Q: What chemical problem does this site on ETS-domain lacking, a protein from Nymphalidae, pose for a nanobody?

A: The largely helical surface mixes leucines and methionines with positively charged side chains. A binder has to cover nonpolar groups while leaving charged ones with either water or a suitable partner.

Q: The target sequence is: MPTQARCDRVPPASCDTWGVDLRALQEDDLPLDPRRWSRLEAGRWVSVRGGRPERFPMNGKALCLMTMDMFRAREPEHGLNIYQDFRRRLGKALALQELLEKLSK

The starting nanobody is: QVKLEESGGGLVQAGGSLRLSCAASGRTSSIFVMGWFRQTPGKERELVAAIDVGDGDTHYADSVKGRFTISRDNAKSTVYLQMNSLKPEDTAVYYCAALDRRTLTIYWGPGTQVTVSS

This is the structural model for those sequences.
């Protein structure tokens, strides 16, 4: 039920009027669902995590198909952590999508 | 649990066209991204194109943009790669890949050889 959704208090942000405050779930300026990342957004994400964005000239959907070994080959020092962060974000987005689909039933 | 099988590879002259197919079988209902990679000996595997099975949004490598088109037939659980204006540097083994949302497992096909002669 939409009126029963809760927002989490986050300093300095406060609870919205209704529903889940998706802004409180975001860690940065990137879309919560990495499948929606543009190539530019994906490049910035790689750069912030110590990687070379030119080694990942891809949007978020293409990144979904990259294996751990492919990340490590492109970034030997940082690739594992970059891969793990992508997988964590993807898993979180998919879990949220399932929850919202259940609530709309 | 998902099996991918490529077809349509072969030998073609430069400037020619080929259409690759990748049929997914098994538990395909949770596949949400599919795509094509290619690899030449001694080089890392290169993403060529990807497609969101749900909304049809696509991505292309810069080297193939404007020449290659990825498309889907969800009823057949199949994606296609239409390869036009082929160049000798497109010569590679082409692999299909699919990502399953339930397990976050990437499935790979065995690959199909594309050879472009000058």
């Amino acid at each position: 039920m939409p009126t029963q959704a809760r927002c989490d208090r986050v300093p300095p942000a406060s609870c919205d009027t209704w529903g889940v405050d998706l802004r409180a779930l975001q860690e940065d300026d990137l879309p919560l669902d990495p499948r929606r990342w543009s190539r530019l957004e994906a490049g910035r994400w790689v750069s912030v995590r110590g990687g070379r964005p030119e080694r990942f000239p891809m949007n978020g959907k293409a990144l979904c198909l990259m294996t751990m070994d492919m990340f490590r080959a492109r970034e030997p020092e940082h690739g594992l952590n970059i891969y793990q962060d992508f997988r964590r974000r993807l898993g979180k987005a998919l879990a949220l999508q399932e929850l919202l689909e259940k609530l709309s039933k | 649990q998902v099996k991918l099988e490529e077809s349509g590879g072969g030998l073609v002259q430069a400037g020619g066209s080929l259409r690759l197919s990748c049929a997914a079988s098994g538990r395909t209902s949770s596949i949400f991204v599919m795509g094509w990679f290619r690899q030449t000996p001694g080089k890392e595997r290169e993403l060529v194109a990807a497609i969101d099975v749900g909304d049809g949004d696509t991505h292309y490598a810069d080297s193939v943009k404007g020449r290659f088109t990825i498309s889907r037939d969800n009823a057949k659980s199949t994606v296609y790669l239409q390869m036009n204006s082929l160049k000798p540097e497109d010569t590679a083994v082409y692999y299909c890949a699919a990502l399953d949302r339930r397990t976050l497992t990437i499935y790979w096909g065995p690959g199909t050889q594309v050879t472009v002669s000058s």

What kind of evidence is there for this pair?

A: None of these binders has been made or assayed, so structures and outcomes alike are predictions. Each mutant is compared with the parent sequence, meaning the best design so far. Numbering is sequential along each chain, with no antibody scheme.

Q: Does p.Asp52Asn, in the binder's CDR2, improve complementarity with the target?

A: No, predicted binding worsens greatly. Binder Asp52 lies against target Lys61 and forms a salt bridge with it, whereas the mutant cannot be placed reliably on the target. Asparagine is nearly the same size but neutral, which suggests that the charge is what matters.

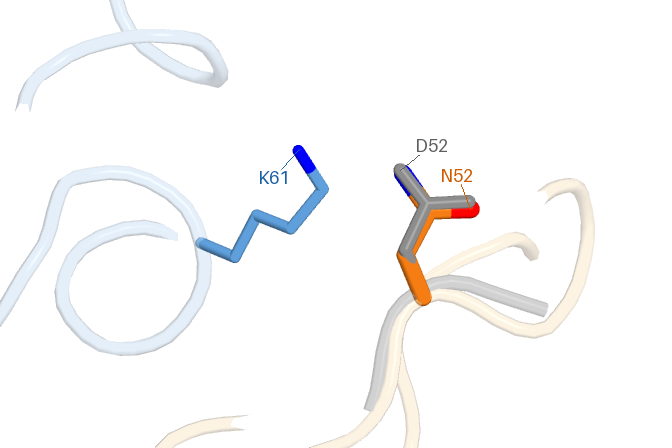
The p.Asp52Asn mutant laid onto the parent's pose, with the old side chain gray, the new one orange and target Lys61 blue. In every panel, a dashed line is a polar contact in that particular model; the description keeps to bonds found in a majority of the models.

Q: If the CDR3 mutant p.Arg101Tyr were made, would it lose grip on the target?

A: Yes, its grip is expected to loosen. Both the arginine and the tyrosine rest against target Leu94, so the ring gains no new partner, and the contacts do not explain the decline.

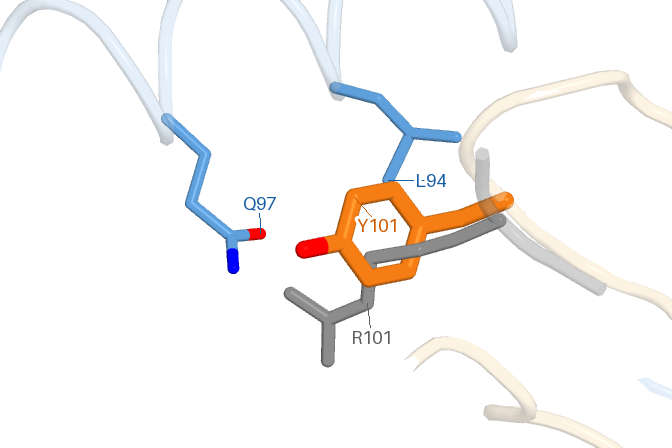
Binder p.Arg101Tyr beside target Leu94 and Gln97.

Q: What happens to affinity when p.His59Ile is introduced into CDR2?

A: Predicted affinity falls. Binder His59 touches target Met58, Asn59 and Ala62, and isoleucine loses the Ala62 contact. Elsewhere, binder Phe32 trades target Leu90 for Cys64, and binder Val33 reaches target Lys61. A branched aliphatic group may fit here less well than the flat, polar ring.

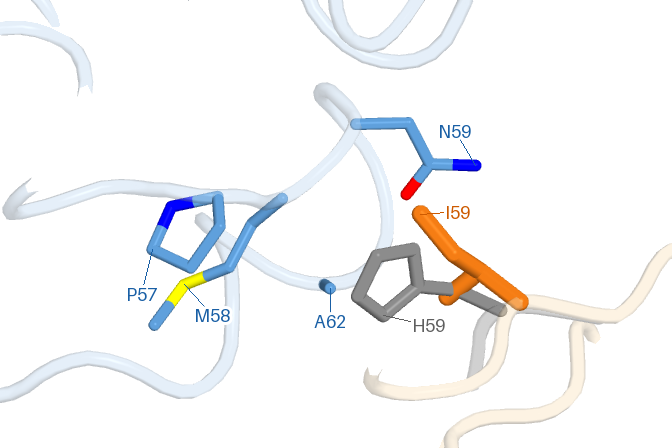
Binder p.His59Ile with target Pro57, Met58, Asn59 and Ala62.

Q: Does p.Gly35Val, in CDR1, make for a better fit at the interface?

A: No, computed binding is far worse. Binder Gly35 only grazes target Leu65, and with valine no dependable complex emerges. Glycine has no side chain, so there may simply be no room for one here.

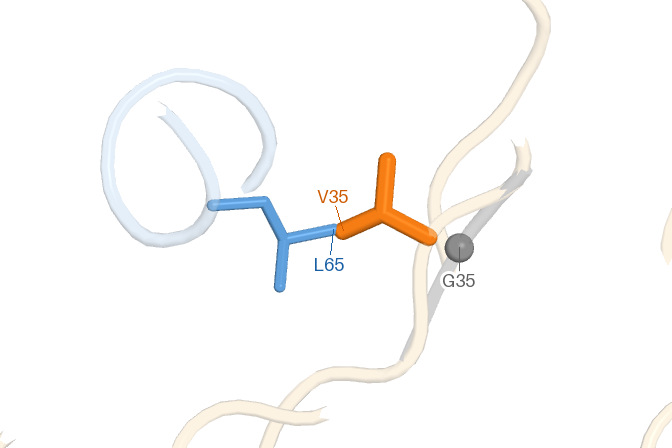
The p.Gly35Val mutant overlaid on the parent's pose, near target Leu65.

Q: Would a nanobody carrying p.Leu104Glu in CDR3 lose its hold?

A: Yes, its modelled hold loosens sharply. Binder Leu104 nestles against target Arg87 and Leu90, with a backbone hydrogen bond to Arg87, while the mutant's placement is uncertain. Glutamate might seem a natural partner for arginine, but it probably sacrifices nonpolar packing and puts a charge where water is scarce.

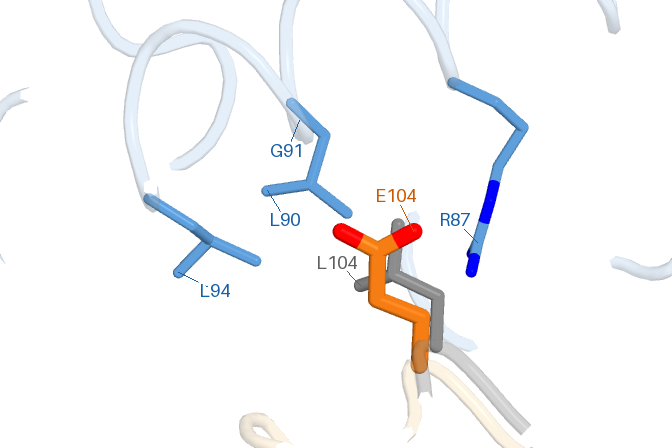
Binder p.Leu104Glu with target Arg87, Leu90, Gly91 and Leu94.

Q: How does affinity respond to p.His59Gln in CDR2?

A: It is predicted to fall. Glutamine keeps the histidine's contacts with target Met58, Asn59 and Ala62, and adds hydrogen bonds to the backbone and side chain of Asn59. These contacts do not account for the loss, though in general a new hydrogen bond need not repay the cost of displacing water.

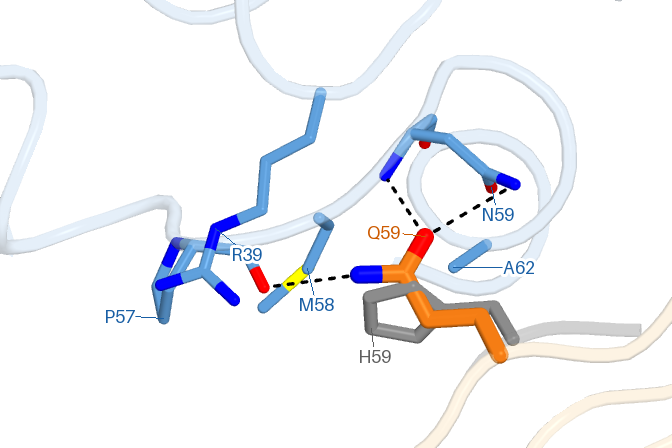
Binder p.His59Gln among target Arg39, Pro57, Met58, Asn59 and Ala62.

Q: Does p.Ile106Thr, in CDR3, improve complementarity?

A: Yes, predicted binding improves, and this mutant becomes the parent sequence. Binder Ile106 leans on target Leu65, whereas threonine forms a hydrogen bond to that residue's backbone. Threonine keeps a branched shape while adding a hydroxyl, and the new bond plausibly outweighs a lost contact between binder Arg45 and target Met70.

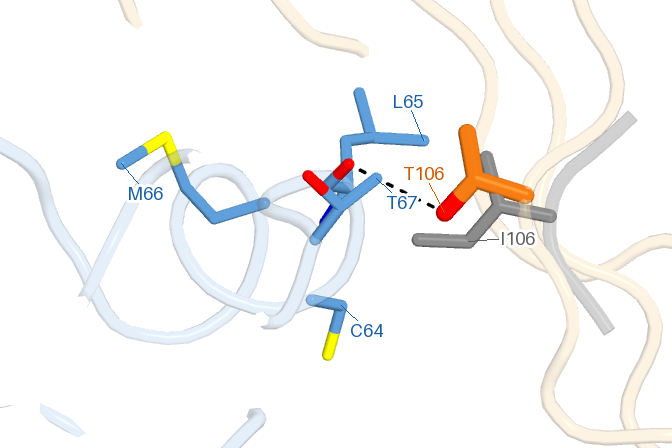
Binder p.Ile106Thr alongside target Cys64, Leu65, Met66 and Thr67.

Q: If p.Asp57Trp were made in CDR2, would the binder lose grip?

A: Yes, its grip is expected to loosen greatly. Binder Asp57 forms a salt bridge with target Lys61, and the mutant has no trustworthy bound arrangement. Tryptophan removes the charge and adds considerable bulk, and either could be responsible.

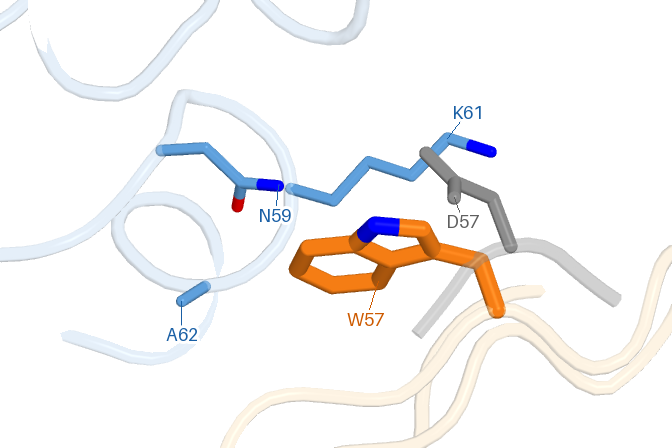
Binder p.Asp57Trp near target Asn59, Lys61 and Ala62.

Q: What happens to affinity with p.Asp55Thr, in the same loop?

A: Computed affinity drops steeply. Binder Asp55 makes a salt bridge to target Lys61, but threonine keeps no consistent contact with the target. A neutral hydroxyl appears to be a poor replacement for a carboxylate facing this lysine.

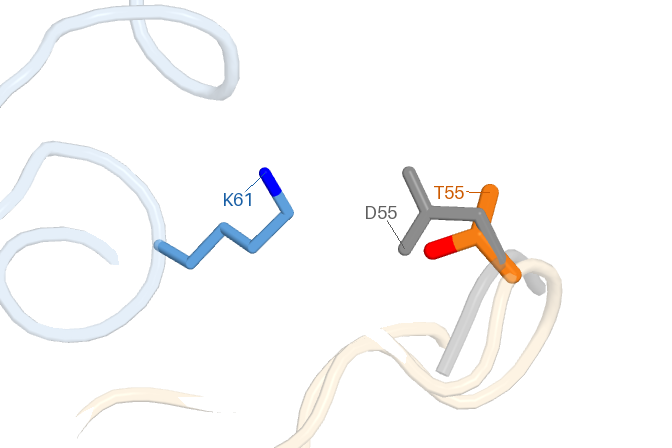
Binder p.Asp55Thr and target Lys61.

Q: Does p.Val33Ile, in CDR1, improve the match between the surfaces?

A: Yes, modelled binding improves, and the substitution joins p.Ile106Thr in the parent sequence. Binder Val33 touches target Leu65, while isoleucine also reaches target Arg35, Lys61 and Cys64. Binder His59 gains a hydrogen bond to the backbone of target Asn59 as well. The extra carbon probably fills spare space, and even lysine and arginine offer nonpolar stems to lie against.

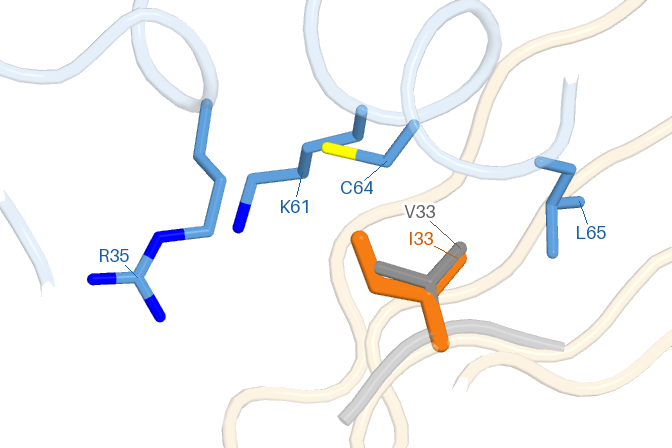
Binder p.Val33Ile among target Arg35, Lys61, Cys64 and Leu65.

Q: Would p.Ile33Tyr, at that same position, cost the binder its grip?

A: Yes, the predicted grip is much looser. Isoleucine's fit against target Arg35, Lys61, Cys64 and Leu65 gives way to a complex that cannot be modelled with confidence. A space that favors isoleucine over valine may still be too small for a rigid phenol ring.

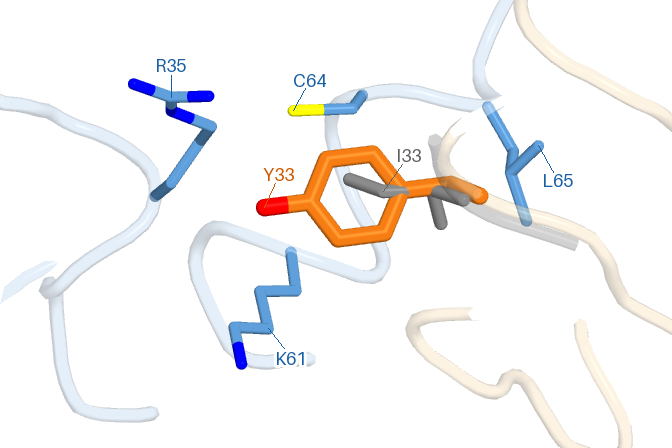
Binder p.Ile33Tyr among target Arg35, Lys61, Cys64 and Leu65.

Q: What does p.Asp55Leu, in CDR2, do to affinity?

A: Affinity is predicted to fall a long way. Leucine cannot reproduce the aspartate's salt bridge to target Lys61, and no reliable binding mode appears. As with threonine, the missing negative charge is the likely cause.

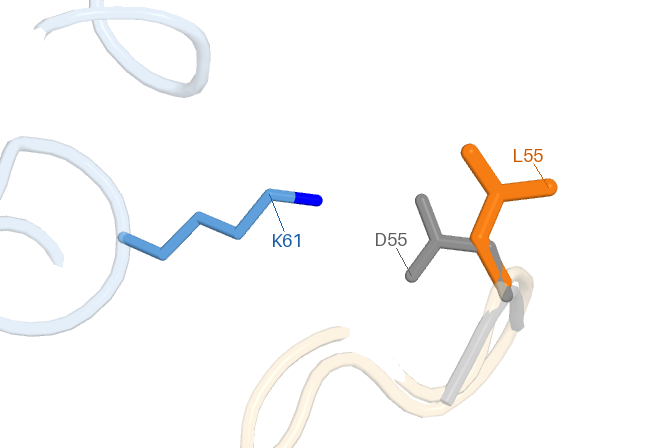
The p.Asp55Leu mutant superimposed on the parent's pose, with target Lys61.

Q: Does p.Asp55Tyr complement the target better?

A: No, computed binding worsens greatly. The carboxylate that pairs with target Lys61 is gone, and the mutant's position on the target is unresolved. Aromatic rings can attract cations, but small polar, aliphatic and aromatic replacements all fare badly here, pointing to a need for the charge.

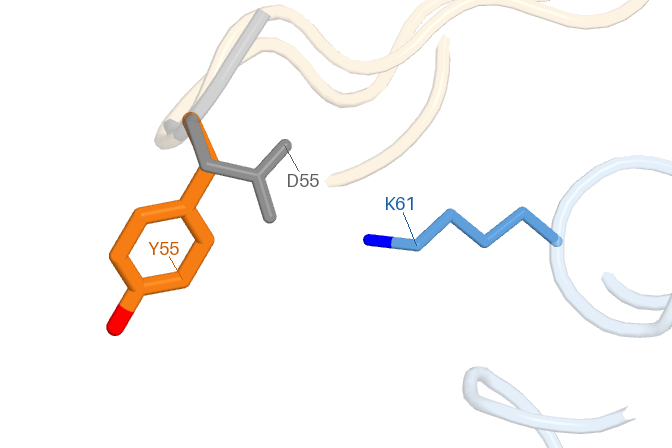
The p.Asp55Tyr mutant laid onto the parent's pose, with target Lys61.

Q: If the CDR2 mutant p.Asp57Leu were made, would its hold weaken?

A: Yes, it is expected to weaken greatly. In the current parent sequence, binder Asp57 touches target Lys61 without a salt bridge, and leucine touches it too. Elsewhere, binder His59 and Thr106 lose their hydrogen bonds to the backbones of target Asn59 and Leu65, respectively, and binder Leu104 loses contact with target Leu94. Taken with the tryptophan mutant, this suggests that a small acidic residue here helps seat the whole binder.

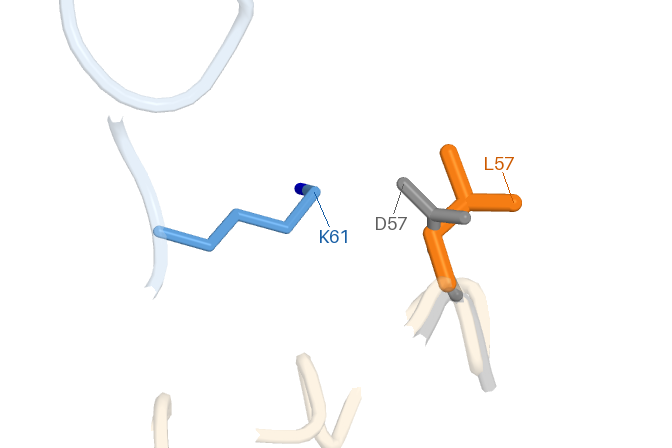
Binder p.Asp57Leu beside target Lys61.

Q: What happens to affinity when p.Gly35Asp is introduced into CDR1?

A: Modelled affinity falls sharply. The glycine just brushes target Leu65, and the aspartate mutant finds no convincing placement. A charge beside leucine may be costly, but since valine also fares badly, lack of room is the simpler inference.

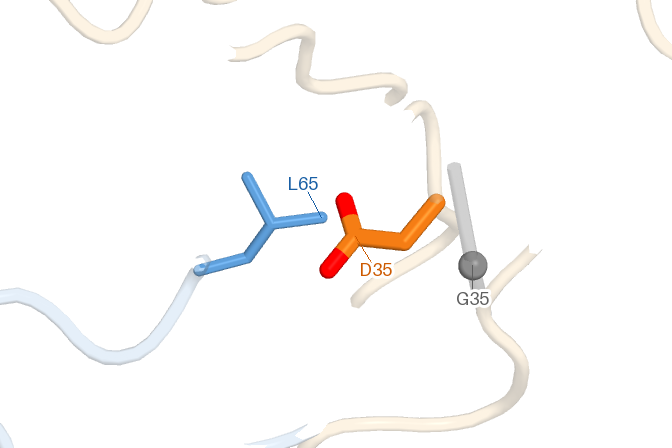
Binder p.Gly35Asp near target Leu65.

Q: Does p.Phe32Leu, in CDR1, improve complementarity at the interface?

A: Yes, predicted binding improves, and the substitution is kept. In the parent sequence, binder Phe32 lies against target Arg35, whereas leucine meets target Leu94. Binder Thr106 also gains packing against target Leu65. The smaller, more flexible side chain may pair better with a nonpolar neighbor and let the interface settle.

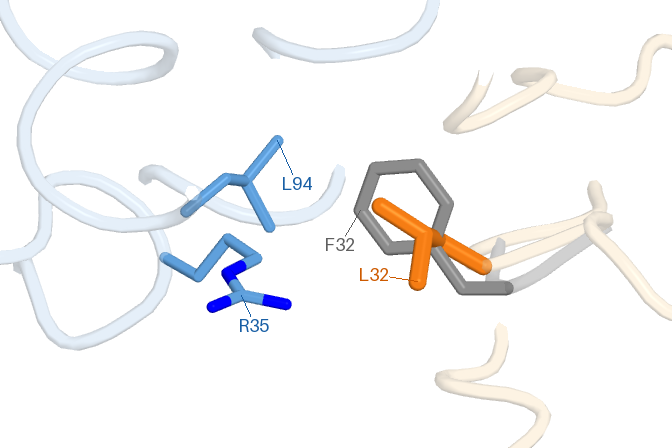
Binder p.Phe32Leu with target Arg35 and Leu94.

Q: Which design is best overall?

A: It is p.Phe32Leu/p.Val33Ile/p.Ile106Thr, which is predicted to bind far better than the starting nanobody and has a confidently modelled interface.

Its sequence is: QVKLEESGGGLVQAGGSLRLSCAASGRTSSILIMGWFRQTPGKERELVAAIDVGDGDTHYADSVKGRFTISRDNAKSTVYLQMNSLKPEDTAVYYCAALDRRTLTTYWGPGTQVTVSS

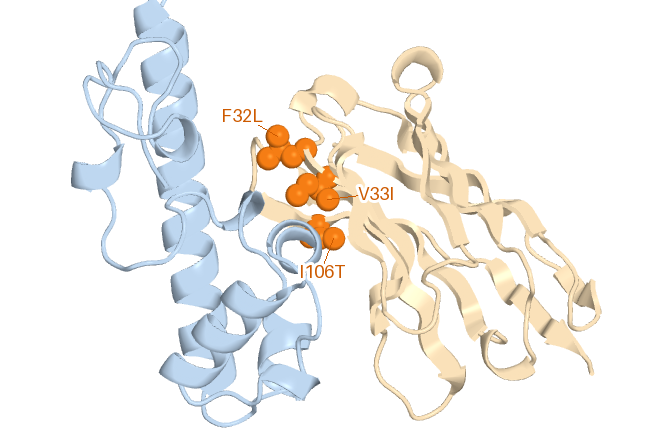
The whole final complex, with the target pale blue, the binder pale orange and the side chains of p.Phe32Leu/p.Val33Ile/p.Ile106Thr as orange spheres.

Q: What does this target want from a binder?

A: The predictions favor an acidic cluster around target Lys61, supplied by binder Asp52, Asp55 and Asp57. They also favor medium-sized aliphatic side chains: binder Ile33 against target Cys64, Leu65 and their neighbors, binder Leu32 against target Leu94, and binder Leu104 against target Leu90. At binder position 106, they prefer a small hydroxyl-bearing residue that can bond to the backbone of target Leu65. Binder His59 and Arg101 do better than the alternatives tried, for less clear reasons.

The framework contributes to the modelled interface too, although no mutant probes it. Binder Phe37, Leu47 and Trp108 cover a patch that includes target Met58, Met66 and Met70. Binder Glu44 pairs with target Arg55 and Arg74, and binder Asp62 with target Arg39.

On the binder, the predictions argue against neutralizing any aspartate in the cluster, adding a side chain at Gly35, enlarging position 33 as far as tyrosine, or putting a negative charge at position 104. They favor keeping the charge pairing intact and making modest changes of size and polarity around it.